# Design review: a minibinder for a RovC-like protein

The starting design is a 67-residue, three-helix minibinder. Its target is a T6SS transcription factor RovC-like DNA binding domain-containing protein from Alphaproteobacteria, possibly represented by just one domain.

Target sequence: MGHSTPQFLDEPPQGQKLTSYDREHMTLYLRLLDADRDGADWREAVQILFGLNPDLDPEKCRQIHHTHLARAKWMTEHGYRELLRKDKSH

Starting design: SAKEDLKRLIRIVGRLEKNAKTEEQREDFKFIYEFLEEILKNSDSMSEERLERRIRFFAFTASLVAN

Backbone model:
Amino acid sequence: MGHSTPQFLDEPPQGQKLTSYDREHMTLYLRLLDADRDGADWREAVQILFGLNPDLDPEKCRQIHHTHLARAKWMTEHGYRELLRKDKSH
Amino acid sequence: SAKEDLKRLIRIVGRLEKNAKTEEQREDFKFIYEFLEEILKNSDSMSEERLERRIRFFAFTASLVAN
């Protein structure tokens, strides 16, 4: 494995549209949401899902975890109900 | 059930792909469609909650592409 670009940015590109970064990281977003629901500590999540060591730069690792989880949560805000039907659903 | 909701979402995204107004939209809908088919393939090994999360995620993603 020679030269490679960084796999993860400090923050996903922001915006109201699906980005190429989002497409490349869909599985990561879903795993972050699963871990968050399961109550995983952010240190565990960043080690397992990003392959980072939070002891080396904990503030950056916390930032990376926070920004990616926030993007993933935003991607679940509307929904399935709006797209599937115009129901008053709960 | 979440599995039935997932099948419905797949049908909707398939229609959105067919009716896409730009090639970029069509490619995005195709990407979402293929992701959802893989989720359906593995759905029996997944909890109802995890299926619902994926449905919400991709319904929102599809609506972003449609705009």

Helix 3 supplies most of the interface. Its F57 sits among target M26, Y29, L30, M75 and T76, while R50, R53 and R54 form salt bridges with target D34. Helix 1 meets target Y80, L83 and L84, and helix 2 covers target R23, M26 and L30.

All structures and binding effects here are computed, not measured. Each candidate modifies the template, the best design so far. Residues belong to the binder unless labelled as the target's.

## 1. I12V and L64D

I12 rests against target L83 and L84, and L64 against target W74. Replacing both is predicted to impair binding severely.

V12 keeps only target L83. D64 leaves the tryptophan for target K17 and L18, hydrogen-bonding to the latter's backbone. Lost hydrophobic contact at either position could be responsible.

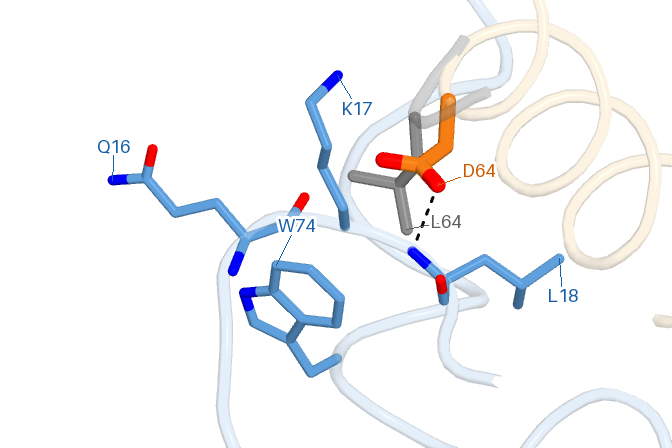
L64D, with the old side chain gray, the new one orange, and target Q16, K17, L18 and W74 blue. The close-ups each come from a single predicted structure, whose polar contacts are dashed; the text goes by what most predictions agree on, which may be fewer bonds.

## 2. L9E and R56P

L9 only grazes target L83, while R56 lies against target Y80. Computed binding goes down with these replacements.

E9 finds no steady partner, and P56 merely brushes target G79 and Y80. Proline lacks the backbone hydrogen-bond donor a helix uses, so it may also disturb helix 3.

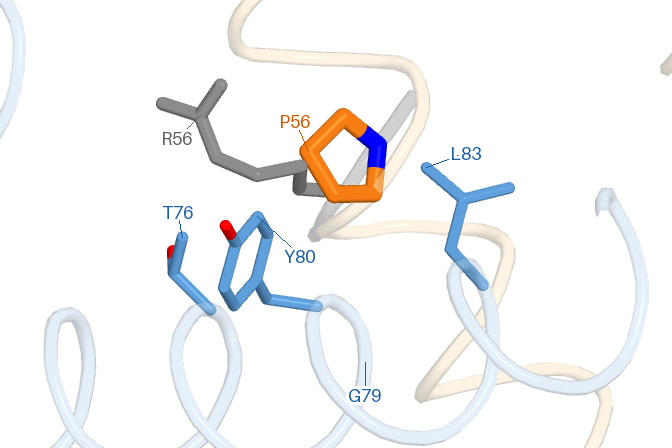
R56P beside target T76, G79, Y80 and L83.

## 3. R54Y, I55V and A59P

R54 touches target L30 and pairs with target D34, while I55 and A59 meet target Y80. Predicted binding is weaker for this candidate.

Y54 exchanges the salt bridge for a hydrogen bond, V55 keeps its partner, and P59 adds target L83. R50 loses its salt bridge to target D38. The bulky tyrosine and the helical proline are both plausible causes.

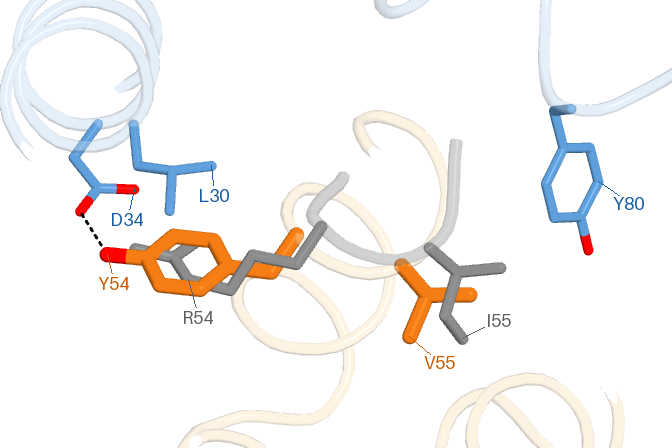
R54Y and I55V with target L30, D34 and Y80.

## 4. F35Y and L64F

F35 covers target M26 and L30, and L64 contacts target W74. Predicted affinity falls sharply.

Y35 adds a hydrogen bond to target T27, and F64 reaches target Q16 and K17 as well as W74. These added contacts do not explain the loss.

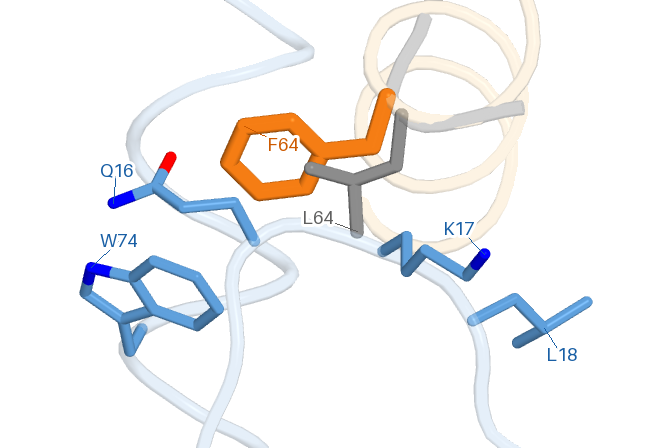
L64F near target Q16, K17, L18 and W74.

## 5. L16F and L64V

L16 makes marginal contact with target L83, while L64 leans on target W74. The pair of replacements is predicted to diminish binding.

F16 settles against target L83, but V64 shifts to target K17 and L18. Valine may be too short to keep the tryptophan contact, although its effect is not isolated.

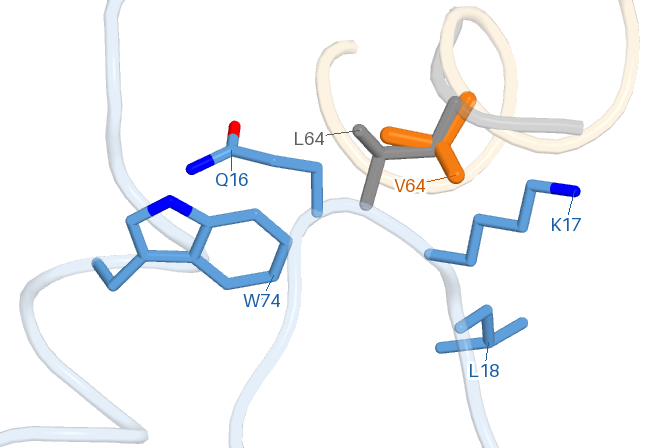
L64V near target Q16, K17, L18 and W74.

## 6. D5Y and E49W

D5 hydrogen-bonds to target Y80, and E49 forms a salt bridge with target R37. Computed binding goes down steeply.

Y5 lies against target Y80 and W49 against target D34 and R37, without either polar interaction. R53 also loses its bridge to target D34. A large ring in place of glutamate may disrupt this charged cluster.

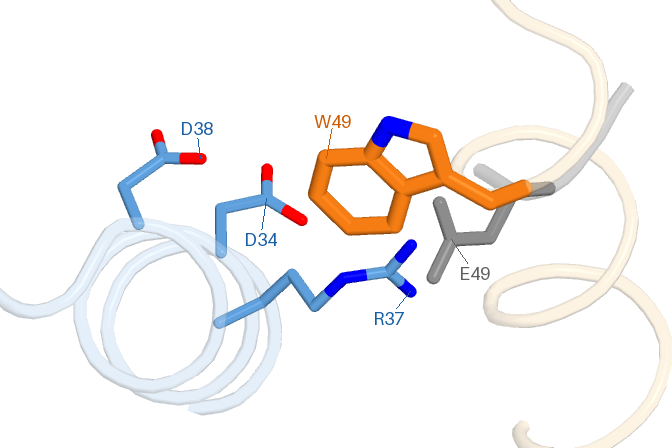
E49W with target D34, R37 and D38.

## 7. R54Y and I55V

These replacements recur without A59P, starting from R54 on target L30 and D34 and I55 on target Y80. Predicted affinity falls relative to the template.

Y54 again hydrogen-bonds to target D34, V55 keeps its contact, and R50 loses target D38. The proline is therefore not required for a loss, and tyrosine may fit this acidic patch poorly.

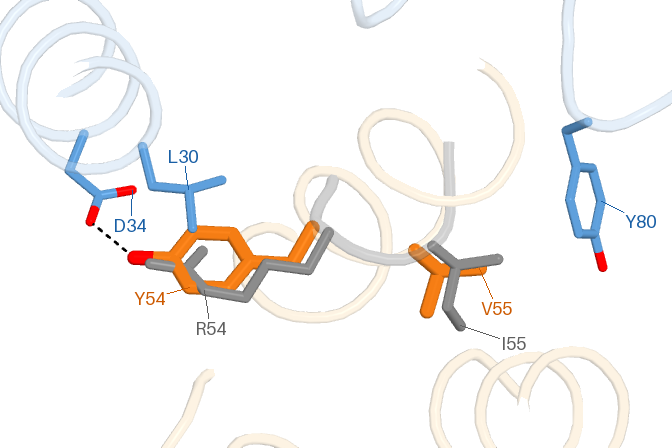
R54Y and I55V beside target L30, D34 and Y80.

## 8. L9Y and I55V

L9 skims target L83, and I55 sits against target Y80. Predicted binding is essentially unchanged, so the starting design remains the template.

Y9 contacts target Y80, L83 and L84 and hydrogen-bonds to the target Y80 backbone. V55 retains its partner. Unless Y9 masks a cost, valine is tolerated, which points to R54Y as the liability in candidate 7.

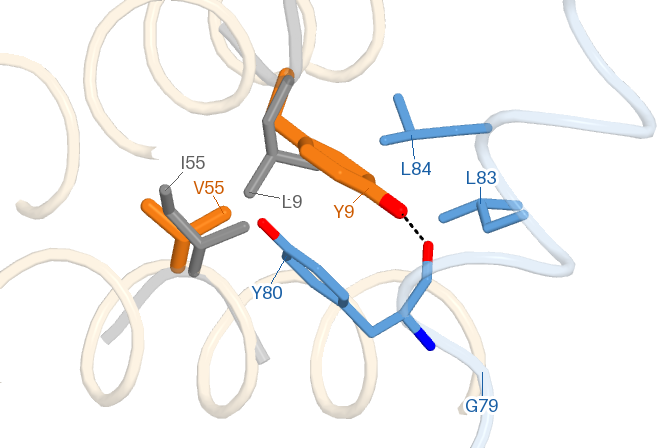
L9Y and I55V with target G79, Y80, L83 and L84.

## 9. F57T and L64Y

F57 nestles among target M26, Y29, L30, M75 and T76, and L64 touches target W74. Predicted binding is much weaker.

The candidate cannot be placed reliably on the target, so its contacts are unknown. Small, polar threonine probably cannot fill the phenylalanine's hydrophobic site, though L64Y may contribute too.

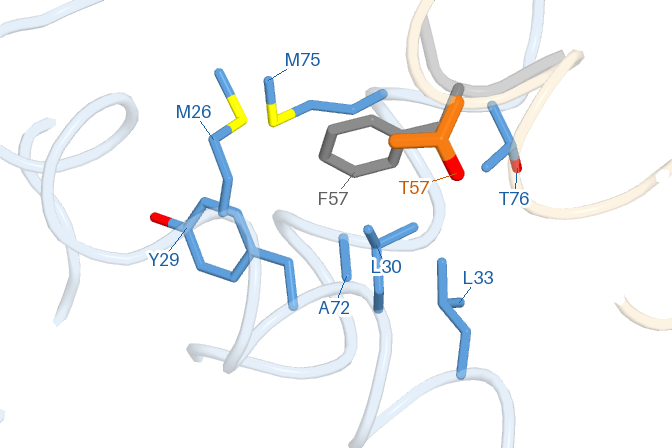
F57T, laid onto the template's pose, among target M26, Y29, L30, L33, A72, M75 and T76.

## 10. F58M and S63E

F58 lies on target M26 and L30, whereas S63 has no stable target contact. Together the replacements are predicted to improve binding, and this candidate becomes the template.

M58 keeps only target M26, E63 reaches target G79 and L83, and R11 gains a salt bridge to target D87. Glutamate's longer reach may extend the interface, but neither replacement is tested alone.

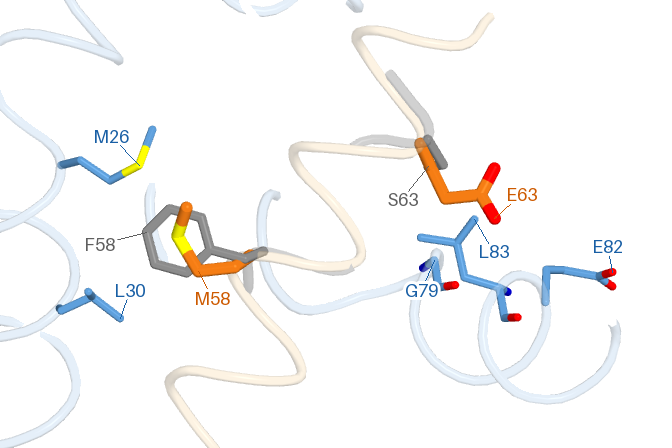
F58M and S63E with target M26, L30, G79, E82 and L83.

## 11. I12K and F35V

In the new template, I12 touches target L83, L84 and D87, and F35 covers target M26 and L30. Predicted affinity falls a long way.

K12 hydrogen-bonds to the backbone of target L83 and R85, but V35 loses steady contact, and the bridges from R11 and R15 to target D87 disappear. The new hydrogen bonds probably cannot repay the lost packing and charge pairing.

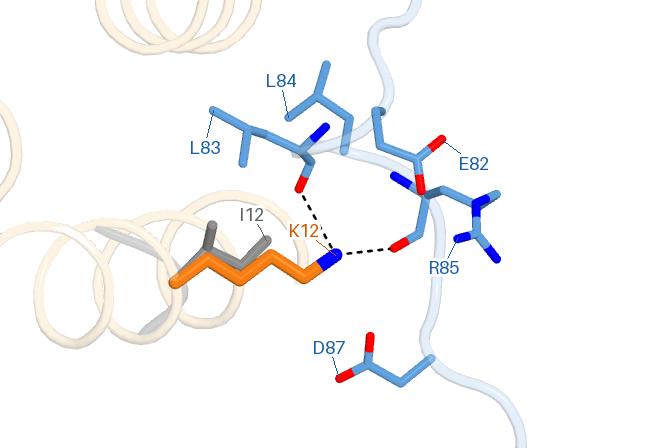
I12K beside target E82, L83, L84, R85 and D87.

## 12. A59N and F60G

A59 meets target Y80, and F60 rests on target W74, M75 and G79. Computed binding goes up, and both replacements join the template.

N59 hydrogen-bonds to the backbone of target G79 and L83, while G60 makes only faint contacts. F57 trades target T76 for A72, and T61 gains target M26 and M75. Removing the ring may let helix 3 seat better, though the asparagine could equally account for the gain.

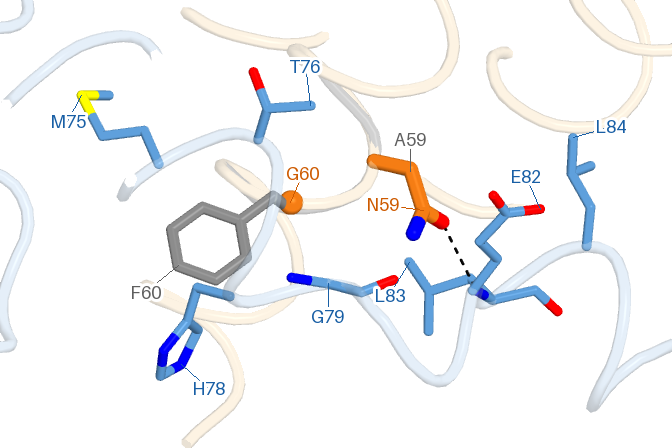
F60G and A59N near target M75, T76, H78, G79 and L83.

## 13. F31Y and R53L

F31 contacts target R23 and M26. R53 touches target L33 and pairs with target D34, but lies against the like-charged target R37. Computed binding holds about level, and the template stays.

Y31 adds a hydrogen bond to the target R23 backbone. L53 keeps only target L33, and E49 loses its bridge to target R37. Relieved repulsion and the new bond may offset the lost salt bridges.

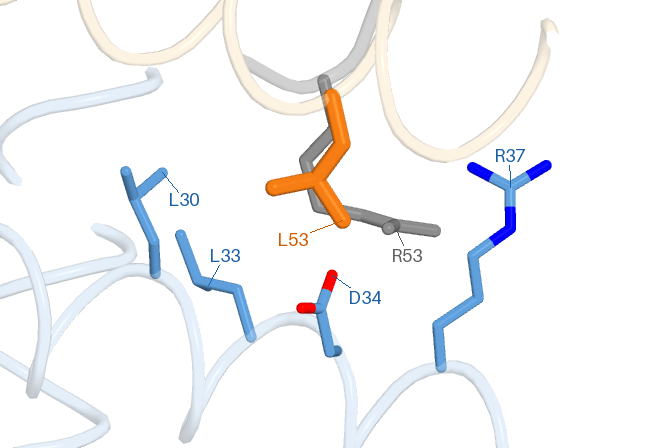
R53L with target L30, L33, D34 and R37.

## 14. D5A and R53Y

D5 now scarcely reaches target L84, while R53 spans target L33, D34 and R37. This combination is predicted to impair binding.

A5 remains peripheral, and Y53 touches only target R37. Since leucine also gave up the salt bridge in a neutral candidate, losing target L33 may be the more important difference.

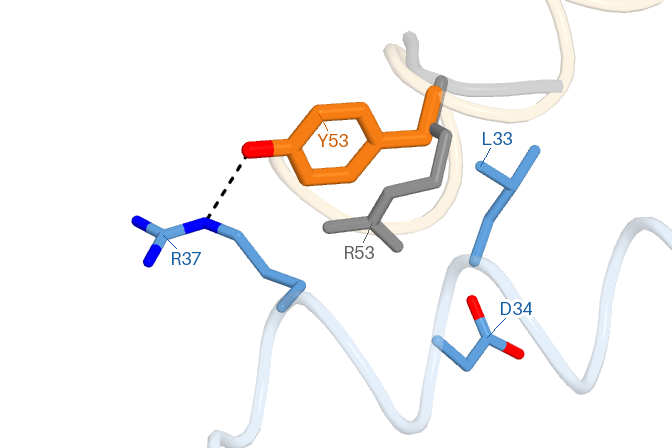
R53Y with target L33, D34 and R37.

## 15. D28N, R54H and L64I

D28 touches target L18 and pairs with target R23. R54 meets target L30 and D34, and L64 lies on target W74 and H78. Predicted affinity rises, and all three replacements are carried forward.

N28 and H54 turn their salt bridges into hydrogen bonds with the same partners. I64 keeps leucine's contacts and adds target K17, L18 and M75. Its shape may suit this site especially well, although the credit belongs to the set.

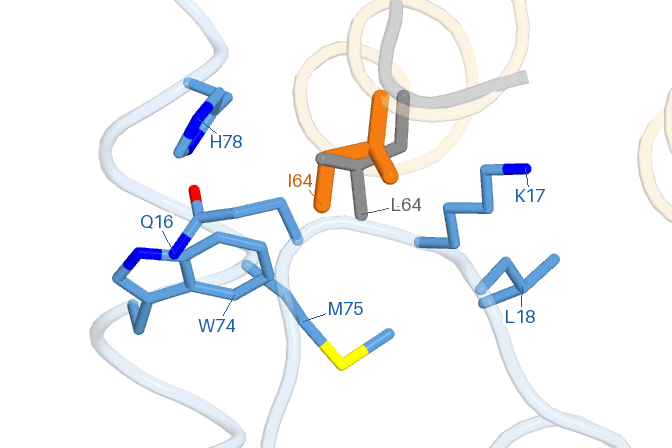
L64I among target Q16, K17, L18, W74, M75 and H78.

## 16. I12S, H54Y and I64Y

I12 rests on target L83 and L84, H54 on target L30 and D34, and I64 on target K17, L18, W74, M75 and H78. Predicted binding is weaker, so the template is retained.

S12 only brushes target L83, while Y54 preserves histidine's contacts. Y64 extends to target G15 and Q16, hydrogen-bonding to the glycine backbone but leaving target M75 and H78. Poorer hydrophobic packing at positions 12 and 64 is a likely cause.

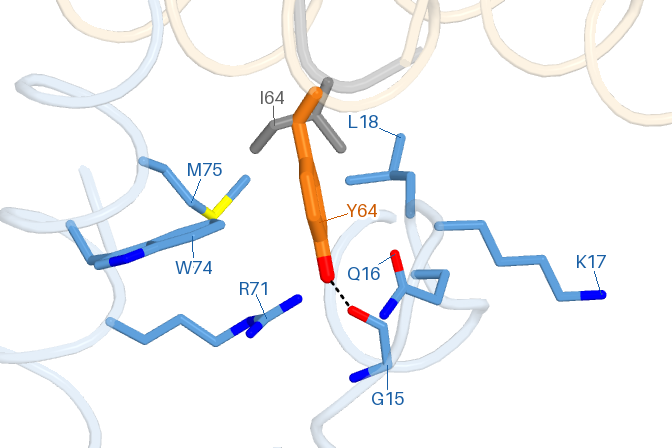
I64Y among target G15, Q16, K17, L18, R71, W74 and M75.

## The final design and what this target wants

Candidate 15 is the best overall, carrying D28N, R54H, F58M, A59N, F60G, S63E and L64I. Its interface is modelled with confidence, and its predicted binding is much stronger than the starting design's.

Final design: SAKEDLKRLIRIVGRLEKNAKTEEQRENFKFIYEFLEEILKNSDSMSEERLERHIRFMNGTAEIVAN

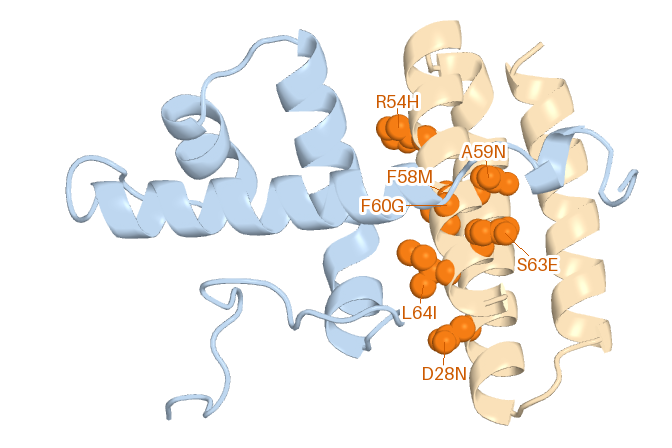
The final complex, with the target pale blue, the binder pale orange and side chains that differ from the start as orange spheres.

The predictions favor a hydrophobic center: F57 among target M26, Y29, L30, L33, A72 and M75, with F31 and F35 alongside on target M26. On the flanks they favor isoleucine, at position 12 against target L83 and L84, and at position 64 between target L18 and W74.

The charged edge suits polar partners, with E49 facing target R37 and R50, R53 and H54 around target D34. Not every salt bridge appears essential, since H54 and N28 manage with hydrogen bonds. N59 with G60, and M58 with E63, are favored as pairs.

The predictions argue against proline in helix 3, shrinking F35 or F57, smaller or polar residues at 12, tryptophan at 49, tyrosine at 53 or 54, and aspartate, valine or aromatic rings at 64. Every candidate combines replacements, so these single-position preferences remain inferences.